# Designing a minibinder against RNA polymerase subunit Rpo11

Our target is DNA-directed RNA polymerase subunit Rpo11, from Candidatus Thermoplasmatota.

Target sequence: MTDMGFEVLERERYRIKLRVKNYDNTYLRPLYEELLNDEMVEFAKLYIDHPVLSDPILEVRVREGKPQNAIKRAARRLSNVFQKLLNQLETSLS

Starting binder sequence: MRREELRRILAEAEREKAELIAALERADDDDDDDEGIELELALLAFAFSVVMRLAPYVRDPEARRLIRYFLRRAGRGLRRRRRRRR

Predicted starting complex, target first:
């Protein structure tokens, strides 16, 4: 497969811009919205700069700390919610 | 019949999840944030895909509500949007 699921387009002290590759896009919108709920996130953007050939771009600026940690926090929170749902599914199927 | 196939799918999913979590534990302090982001996104994508595949079989009301909540947010961005009523 590929080495990374994304390419870093810009990296600054409080801002990062990623192109997300080889993706199933359906989780990116909830991720973007979860970022907007983080108090340390000044802004987040999810967009496509070329409609046919481009993978989506996720851009995040934080007020403090590292923008990478904001992305990790948002992704982990969503993963935990989904994992709790999977646990409930497993229990109800037993 | 269907239930046993679903149990098998869930068991495989739990194994894959454990591998991703182990990779996250190994990577998150030593290597740079890029690997941590990739692994977190992989875990999220995996969990989302399994939930979507198994959603029709969810009976628990609280779990169904949470699934619908995330489906609405995902669909709003990528498939079709619904305007909130006022």
């Amino acid at each position: 497969m590929t080495d990374m699921g994304f390419e870093v387009l810009e990296r600054e002290r409080y801002r990062i811009k990623l192109r997300v590759k080889n993706y199933d896009n359906t989780y990116l919108r909830p991720l973007y919205e979860e970022l907007l709920n983080d108090e340390m996130v000044e802004f987040a953007k999810l967009y496509i700069d070329h409609p046919v050939l481009s993978d989506p771009i996720l851009e995040v600026r934080v007020r403090e700390g590292k923008p990478q940690n904001a992305i990790k926090r948002a992704a982990r929170r969503l993963s935990n919610v989904f994992q709790k749902l999977l646990n409930q599914l497993e229990t109800s199927l037993s | 019949m269907r239930r046993e196939e679903l149990r098998r799918i869930l068991a495989e999913a739990e194994r894959e999840k454990a591998e991703l979590i182990a990779a996250l534990e190994r990577a998150d302090d030593d290597d740079d944030d890029d690997e941590g982001i990739e692994l977190e996104l992989a875990l999220l994508a995996f969990a989302f895909s399994v939930v979507m595949r198994l959603a029709p079989y969810v009976r628990d009301p609280e779990a169904r509500r949470l699934i619908r909540y995330f489906l609405r947010r995902a669909g709003r961005g990528l498939r079709r949007r619904r305007r909130r009523r006022r």

Every structure and binding outcome we discuss comes from a computer prediction, and none has been measured.

## Trial 1: Leu78Ser

We begin in the binder's tail loop with Leu78Ser, and the modelled interaction is essentially unchanged. The leucine rests against the target's Thr26, while the smaller, polar serine finds no lasting partner. That contact at the edge of the interface seems dispensable. The starting sequence remains our working design.

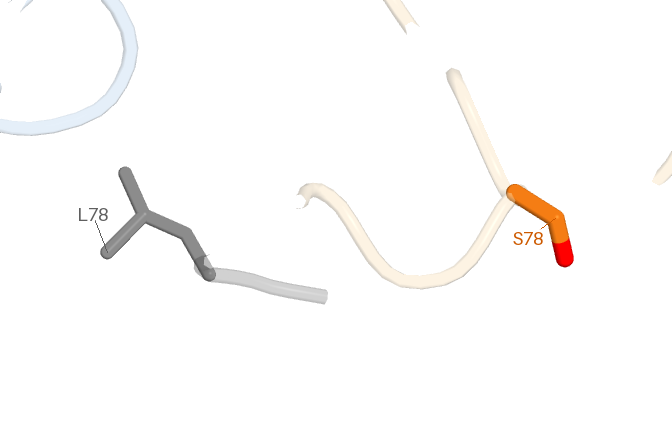
Leu78Ser, with the old binder laid onto the new pose, the old side chain in gray and the new in orange; target residues, blue in other close-ups, are too distant to be drawn. These views use one predicted model apiece and draw its polar contacts as dashes; the text counts only contacts that most of the models share.

## Trial 2: Ile21Arg

With Ile21Arg, in the binder's first helix, the modelled interaction gets stronger. Yet neither side chain holds a contact with the target. What changes lies elsewhere: the binder's Glu14 gains a hydrogen bond to the target's Gln83, and its Leu78 meets the target's Ile48. The effect may be indirect, and the contacts do not settle its cause. Arg21 joins the working design.

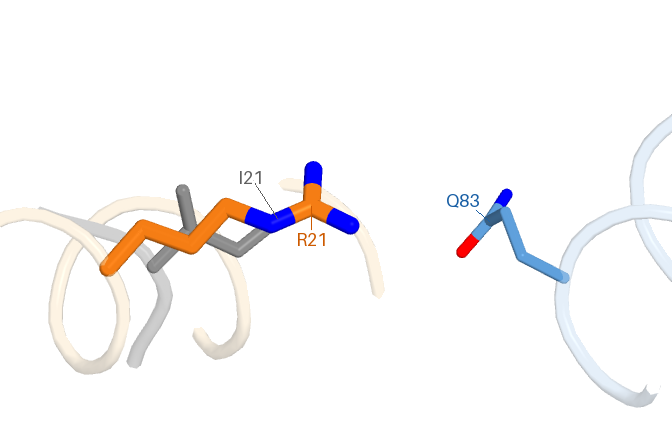
Ile21Arg, shown with the target's Gln83.

## Trial 3: Val51Ile

Now to the binder's second helix, where Val51Ile weakens the modelled interaction. Valine sits against the target's Phe82 and Leu86. Isoleucine keeps Phe82 but trades Leu86 for Leu85, and the binder's Phe48 loses touch with Phe82. Both side chains are hydrophobic, so the likely issue is fit: even one more carbon may crowd this spot. We keep valine.

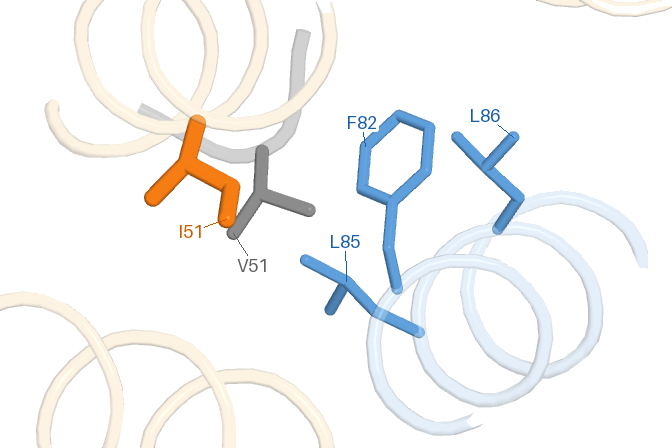
Val51Ile beside the target's Phe82, Leu85 and Leu86.

## Trial 4: Gly36Glu and Leu41Phe

Gly36Glu and Leu41Phe come together in the second helix, and the modelled interaction gets stronger. Gly36 only grazes the target's Lys72, whereas glutamate lies along it and forms a salt bridge. Leu41 just brushes the target's Tyr27, Leu31 and Ala75, whereas phenylalanine settles among Phe6, Leu18, Tyr27, Leu31 and Ile71.

So we have a new charge pair and a better-filled hydrophobic pocket. Either could help, and this trial cannot separate them. Both mutations go forward.

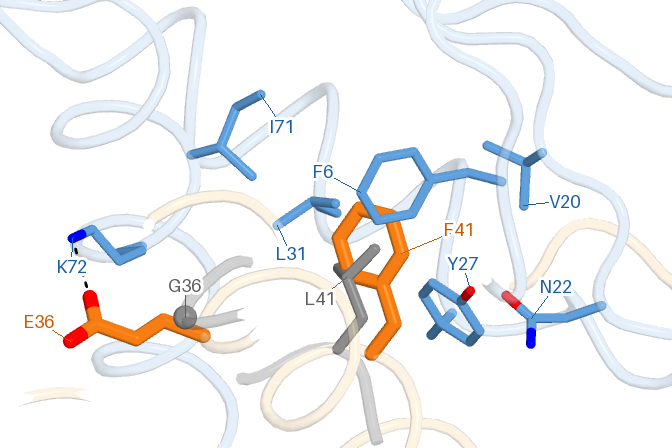
Gly36Glu and Leu41Phe, with target residues including Phe6, Tyr27, Leu31, Ile71 and Lys72.

## Trial 5: Leu66Lys

In the third helix, Leu66Lys gives a weaker modelled interaction. Leucine leans on the target's Lys84 and Leu85, and lysine retains only Leu85. Putting a positive charge near Lys84, in place of a compact hydrophobic group, is a plausible reason for the loss. Several first-helix contacts also disappear, although others form along the second and third helices. Leu66 stays.

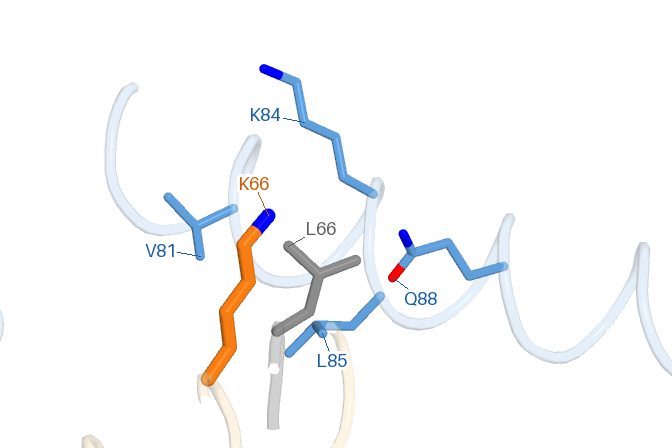
Leu66Lys near the target's Val81, Lys84, Leu85 and Gln88.

## Trial 6: Leu10Phe and Ala47Arg

Here we pair Leu10Phe in the first helix with Ala47Arg in the second, and the modelled interaction becomes much weaker. Leu10 touches the target's Leu86 and Leu89, while phenylalanine shifts to Leu89, Glu90 and Leu93. Ala47 sits against the target's Phe82. Arginine keeps that contact and adds hydrogen bonds to Gln83 and the Ser79 backbone.

Meanwhile, the binder's Arg3, Ala13 and Lys17 each lose a contact. The larger side chains may be displacing the first helix, but this trial alone cannot assign the blame. Neither is kept.

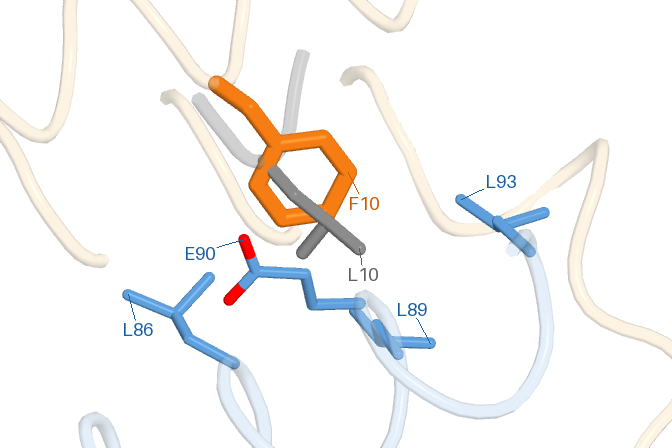
Leu10Phe, from this pair, with the target's Leu86, Leu89, Glu90 and Leu93.

## Trial 7: Glu14Arg

Reversing a charge in the first helix, Glu14Arg leaves the modelled interaction about where it was. Glutamate hydrogen-bonds to the target's Gln83. Arginine instead lies against Leu86 and forms a salt bridge with Glu90. One polar contact replaces another, apparently an even trade, and the working design keeps Glu14.

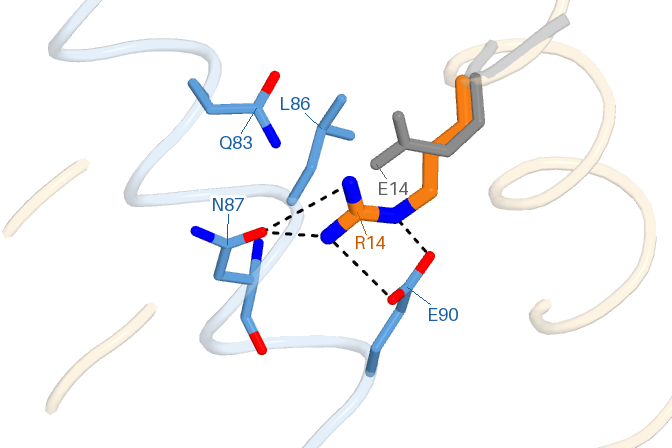
Glu14Arg among the target's Gln83, Leu86, Asn87 and Glu90.

## Trial 8: Ala47Arg

On its own, Ala47Arg makes the modelled interaction far weaker. Where alanine simply meets the target's Phe82, arginine again adds hydrogen bonds to Gln83 and the Ser79 backbone. Again, the binder's Ala13 loses the target's Leu86, and its Lys17 loses Phe82.

This mutation is therefore enough to produce a drop like that in trial 6. Probably the space beside Phe82 is too tight and too hydrophobic for a long, charged side chain, and new hydrogen bonds cannot repay that cost. We stay with alanine.

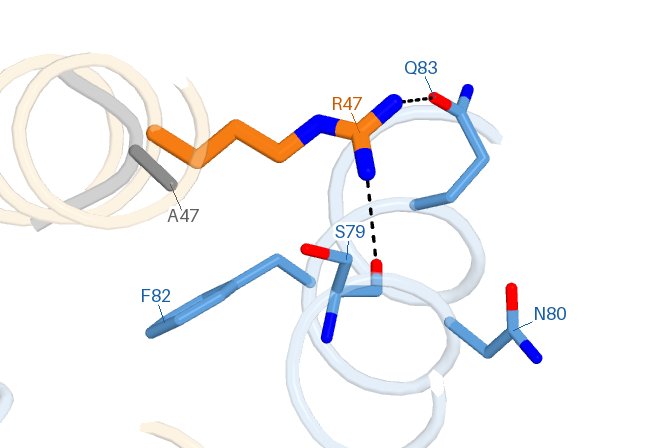
Ala47Arg with the target's Ser79, Asn80, Phe82 and Gln83.

## Trial 9: Val58Ile

In the loop after the second helix, Val58Ile strengthens the modelled interaction. Both side chains contact the target's Leu89, so isoleucine may simply cover it better. Farther off, the binder's Arg3 gains a hydrogen bond to the target's Ser92 backbone, while Ala13 and Lys17 give up some packing.

Notice that this same substitution is unfavorable at position 51. A loop presumably has more room for the extra carbon. Ile58 enters the working design.

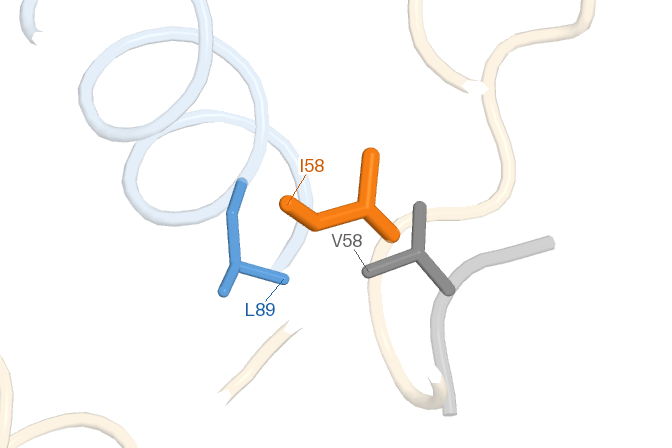
Val58Ile next to the target's Leu89.

## Trial 10: Ser49Asn

Back in the second helix, Ser49Asn makes no real difference to the modelled interaction. Serine has no regular partner on the target, and asparagine reaches Asp24 with a hydrogen bond. Such a bond may gain little over those both groups could make with water, and the binder's Leu66 also slips off the target's Leu85. We retain serine.

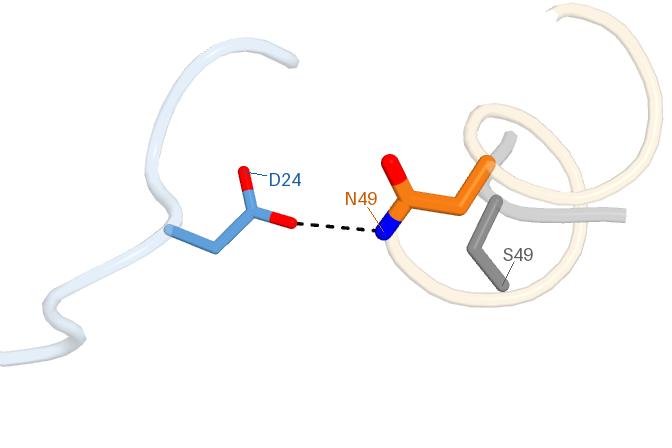
Ser49Asn with the target's Asp24.

## Trial 11: Leu6Ile and Ala47Arg

Combine Leu6Ile, in the first helix, with Ala47Arg, and the modelled interaction gets weaker. Isoleucine keeps leucine's contact with the target's Leu93 and adds Leu89. Arg47 still touches Phe82 and hydrogen-bonds to Gln83, while the binder's Lys17 loses its own bond to Gln83.

Given trial 8, arginine is the likely cause. The drop is smaller here, but the working design has also changed, so we cannot credit Ile6 with softening it. Both mutations are set aside.

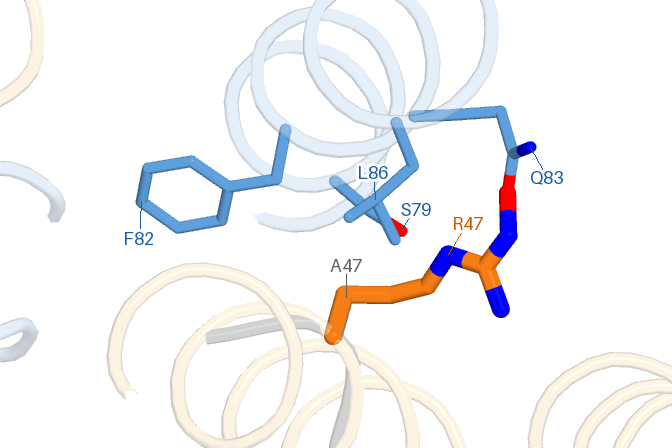
Ala47Arg, from this pair, beside the target's Ser79, Phe82, Gln83 and Leu86.

## Trial 12: Glu40Asp

The mutation Glu40Asp shortens an acidic side chain in the second helix, and the modelled interaction holds steady. Aspartate gives up glutamate's contact with the target's Lys72 but preserves the salt bridge to Arg76, which the binder's Glu36 now pairs with too. This basic patch seems to accept either length. Glu40 remains.

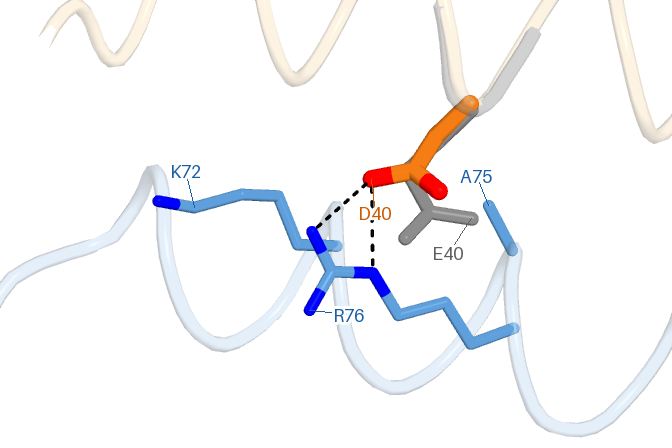
Glu40Asp facing the target's Lys72, Ala75 and Arg76.

## Trial 13: Leu10Phe and Phe70Ile

When Leu10Phe is joined by Phe70Ile in the third helix, the modelled interaction weakens. Phe10 keeps leucine's contacts with the target's Leu86, Leu89 and Glu90 and adds Leu93. At position 70, the aromatic ring spans the target's Pro30, Leu78 and Phe82, but isoleucine reaches only Phe82.

Losing that coverage could explain the result. So could a disturbed first helix, since the binder's Arg3, Arg7 and Glu14 each lose a contact. We take neither mutation forward.

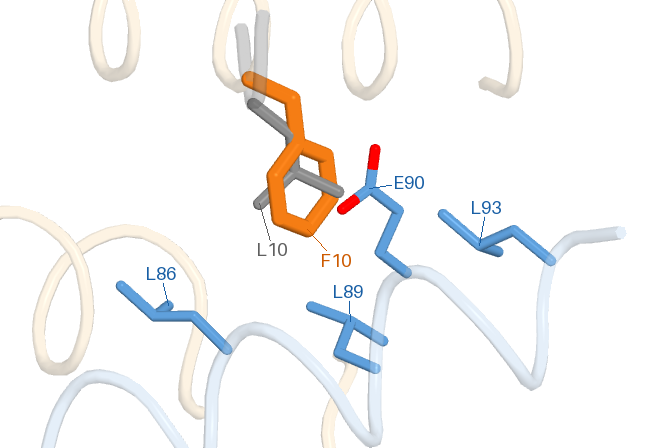
Leu10Phe, from this pair, against the target's Leu86, Leu89, Glu90 and Leu93.

## Trial 14: Glu36Ala

Returning to the second helix with Glu36Ala, we find the modelled interaction much the same. Alanine still touches the target's Lys72 but cannot form the salt bridge, and the binder's Asp28 pairs with that lysine instead.

Think back to trial 4. If this glutamate is dispensable, Phe41 becomes the likelier source of that gain, though alanine is not the original glycine and may itself help the helix. The working design keeps Glu36.

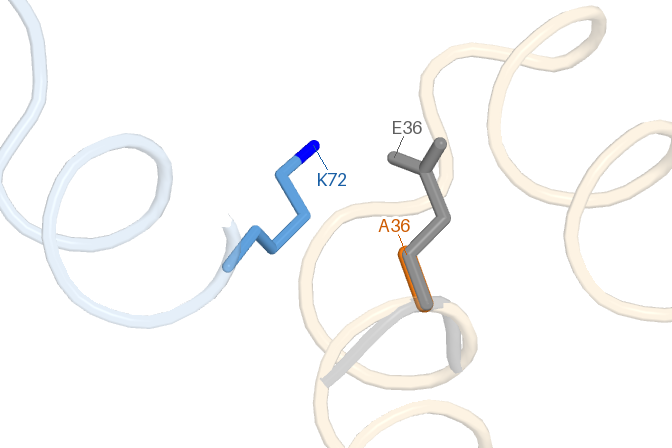
Glu36Ala with the target's Lys72.

## Trial 15: Leu10Gln and Arg73Tyr

Together, Leu10Gln in the first helix and Arg73Tyr in the third yield a weaker modelled interaction. Polar glutamine only skims the target's Leu86, Leu89 and Glu90, where leucine sits firmly, and the binder's Arg3 lets go of Ser92 and Leu93. Tyrosine replaces arginine's salt bridge to the target's Glu33 with a hydrogen bond and adds contacts with Thr26, Arg29 and Pro30.

Either the lost hydrophobic packing or the lost charge pair could be responsible. Both mutations are dropped.

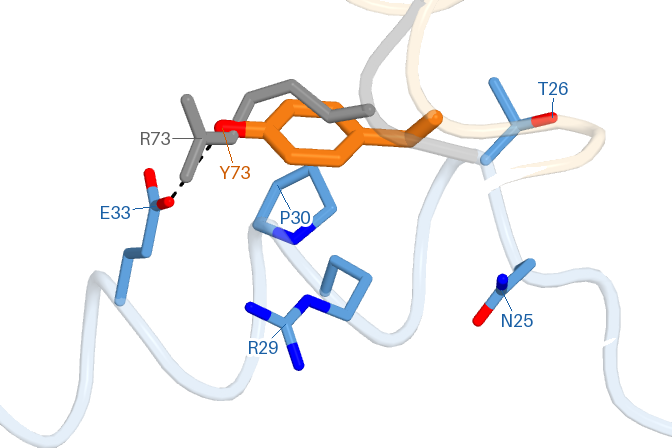
Arg73Tyr, from this pair, with the target's Asn25, Thr26, Arg29, Pro30 and Glu33.

## Trial 16: Asp33Trp and Glu38Leu

Asp33Trp and Glu38Leu replace two acids in the second helix, and the modelled interaction gets weaker. Asp33 forms salt bridges with the target's Lys66 and Lys72. Tryptophan gives these up, keeps Gln68 and spreads over Val8, Arg11 and Ile16. At position 38, contact moves from the target's Met4 to Gly5 and Phe6.

The binder's Asp34 also loses its salt bridge to Arg11. This basic region appears to prefer acids over added hydrophobic surface, though the mutations are not tested separately. We keep neither.

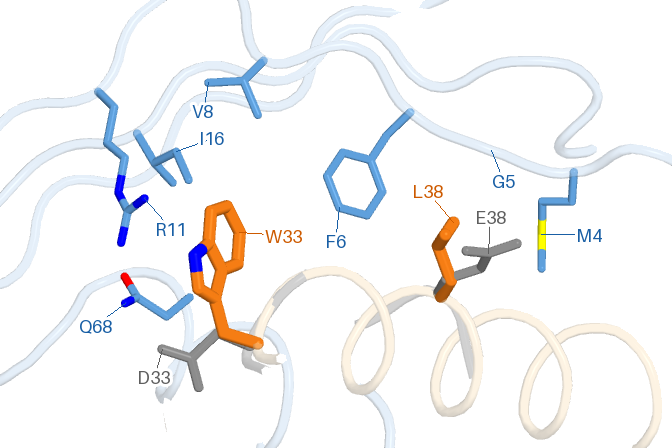
Asp33Trp and Glu38Leu, with target residues including Met4, Phe6, Val8, Arg11, Ile16 and Gln68.

## What this target wants from a binder

The best design overall is the one from trial 9, carrying Ile21Arg, Gly36Glu, Leu41Phe and Val58Ile. Its modelled interaction is far stronger than the starting design's, and its interface is predicted with confidence.

Final binder sequence: MRREELRRILAEAEREKAELRAALERADDDDDDDEEIELEFALLAFAFSVVMRLAPYIRDPEARRLIRYFLRRAGRGLRRRRRRRR

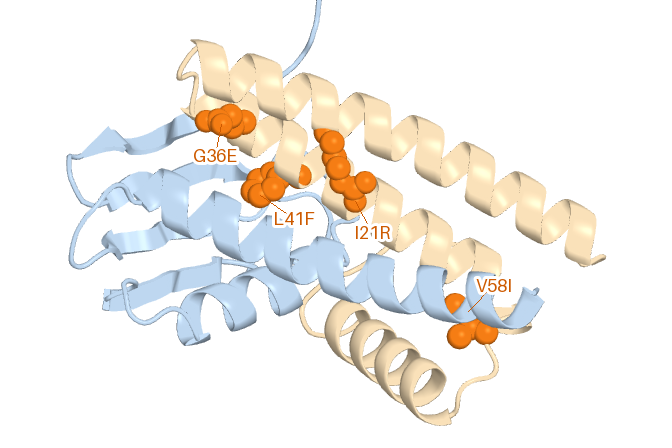
The whole final complex, with the target in pale blue, the binder in pale orange and the side chains that differ from the start as orange spheres.

The predictions favor a closely fitted hydrophobic core. The binder's Phe41 fills the pocket formed by the target's Phe6, Leu31 and Ile71. Its Leu44, Ala47, Phe48, Val51 and Phe70 gather around the target's Phe82, with small side chains preferred at 47 and 51. Farther along that target helix, the binder's Leu66 covers Leu85, and its Leu10 and Ile58 cover Leu89.

Around this core, the favored design sets the binder's Asp33, Asp34, Glu36 and Glu40 against the target's Arg11, Lys66, Lys72 and Arg76, and its Arg73 against the target's Glu33. Binder positions 14, 36, 40, 49 and 78 tolerate the alternatives tried, and Arg21 helps without a direct contact.

Above all, the predictions argue against arginine at binder position 47, and also against isoleucine at 51 and lysine at 66. Evidence against changing 10, 33, 38, 70 and 73 is less certain, because it comes only from paired mutations. On this target, the predictions favor a hydrophobic side chain of the right size over an extra hydrogen bond or salt bridge.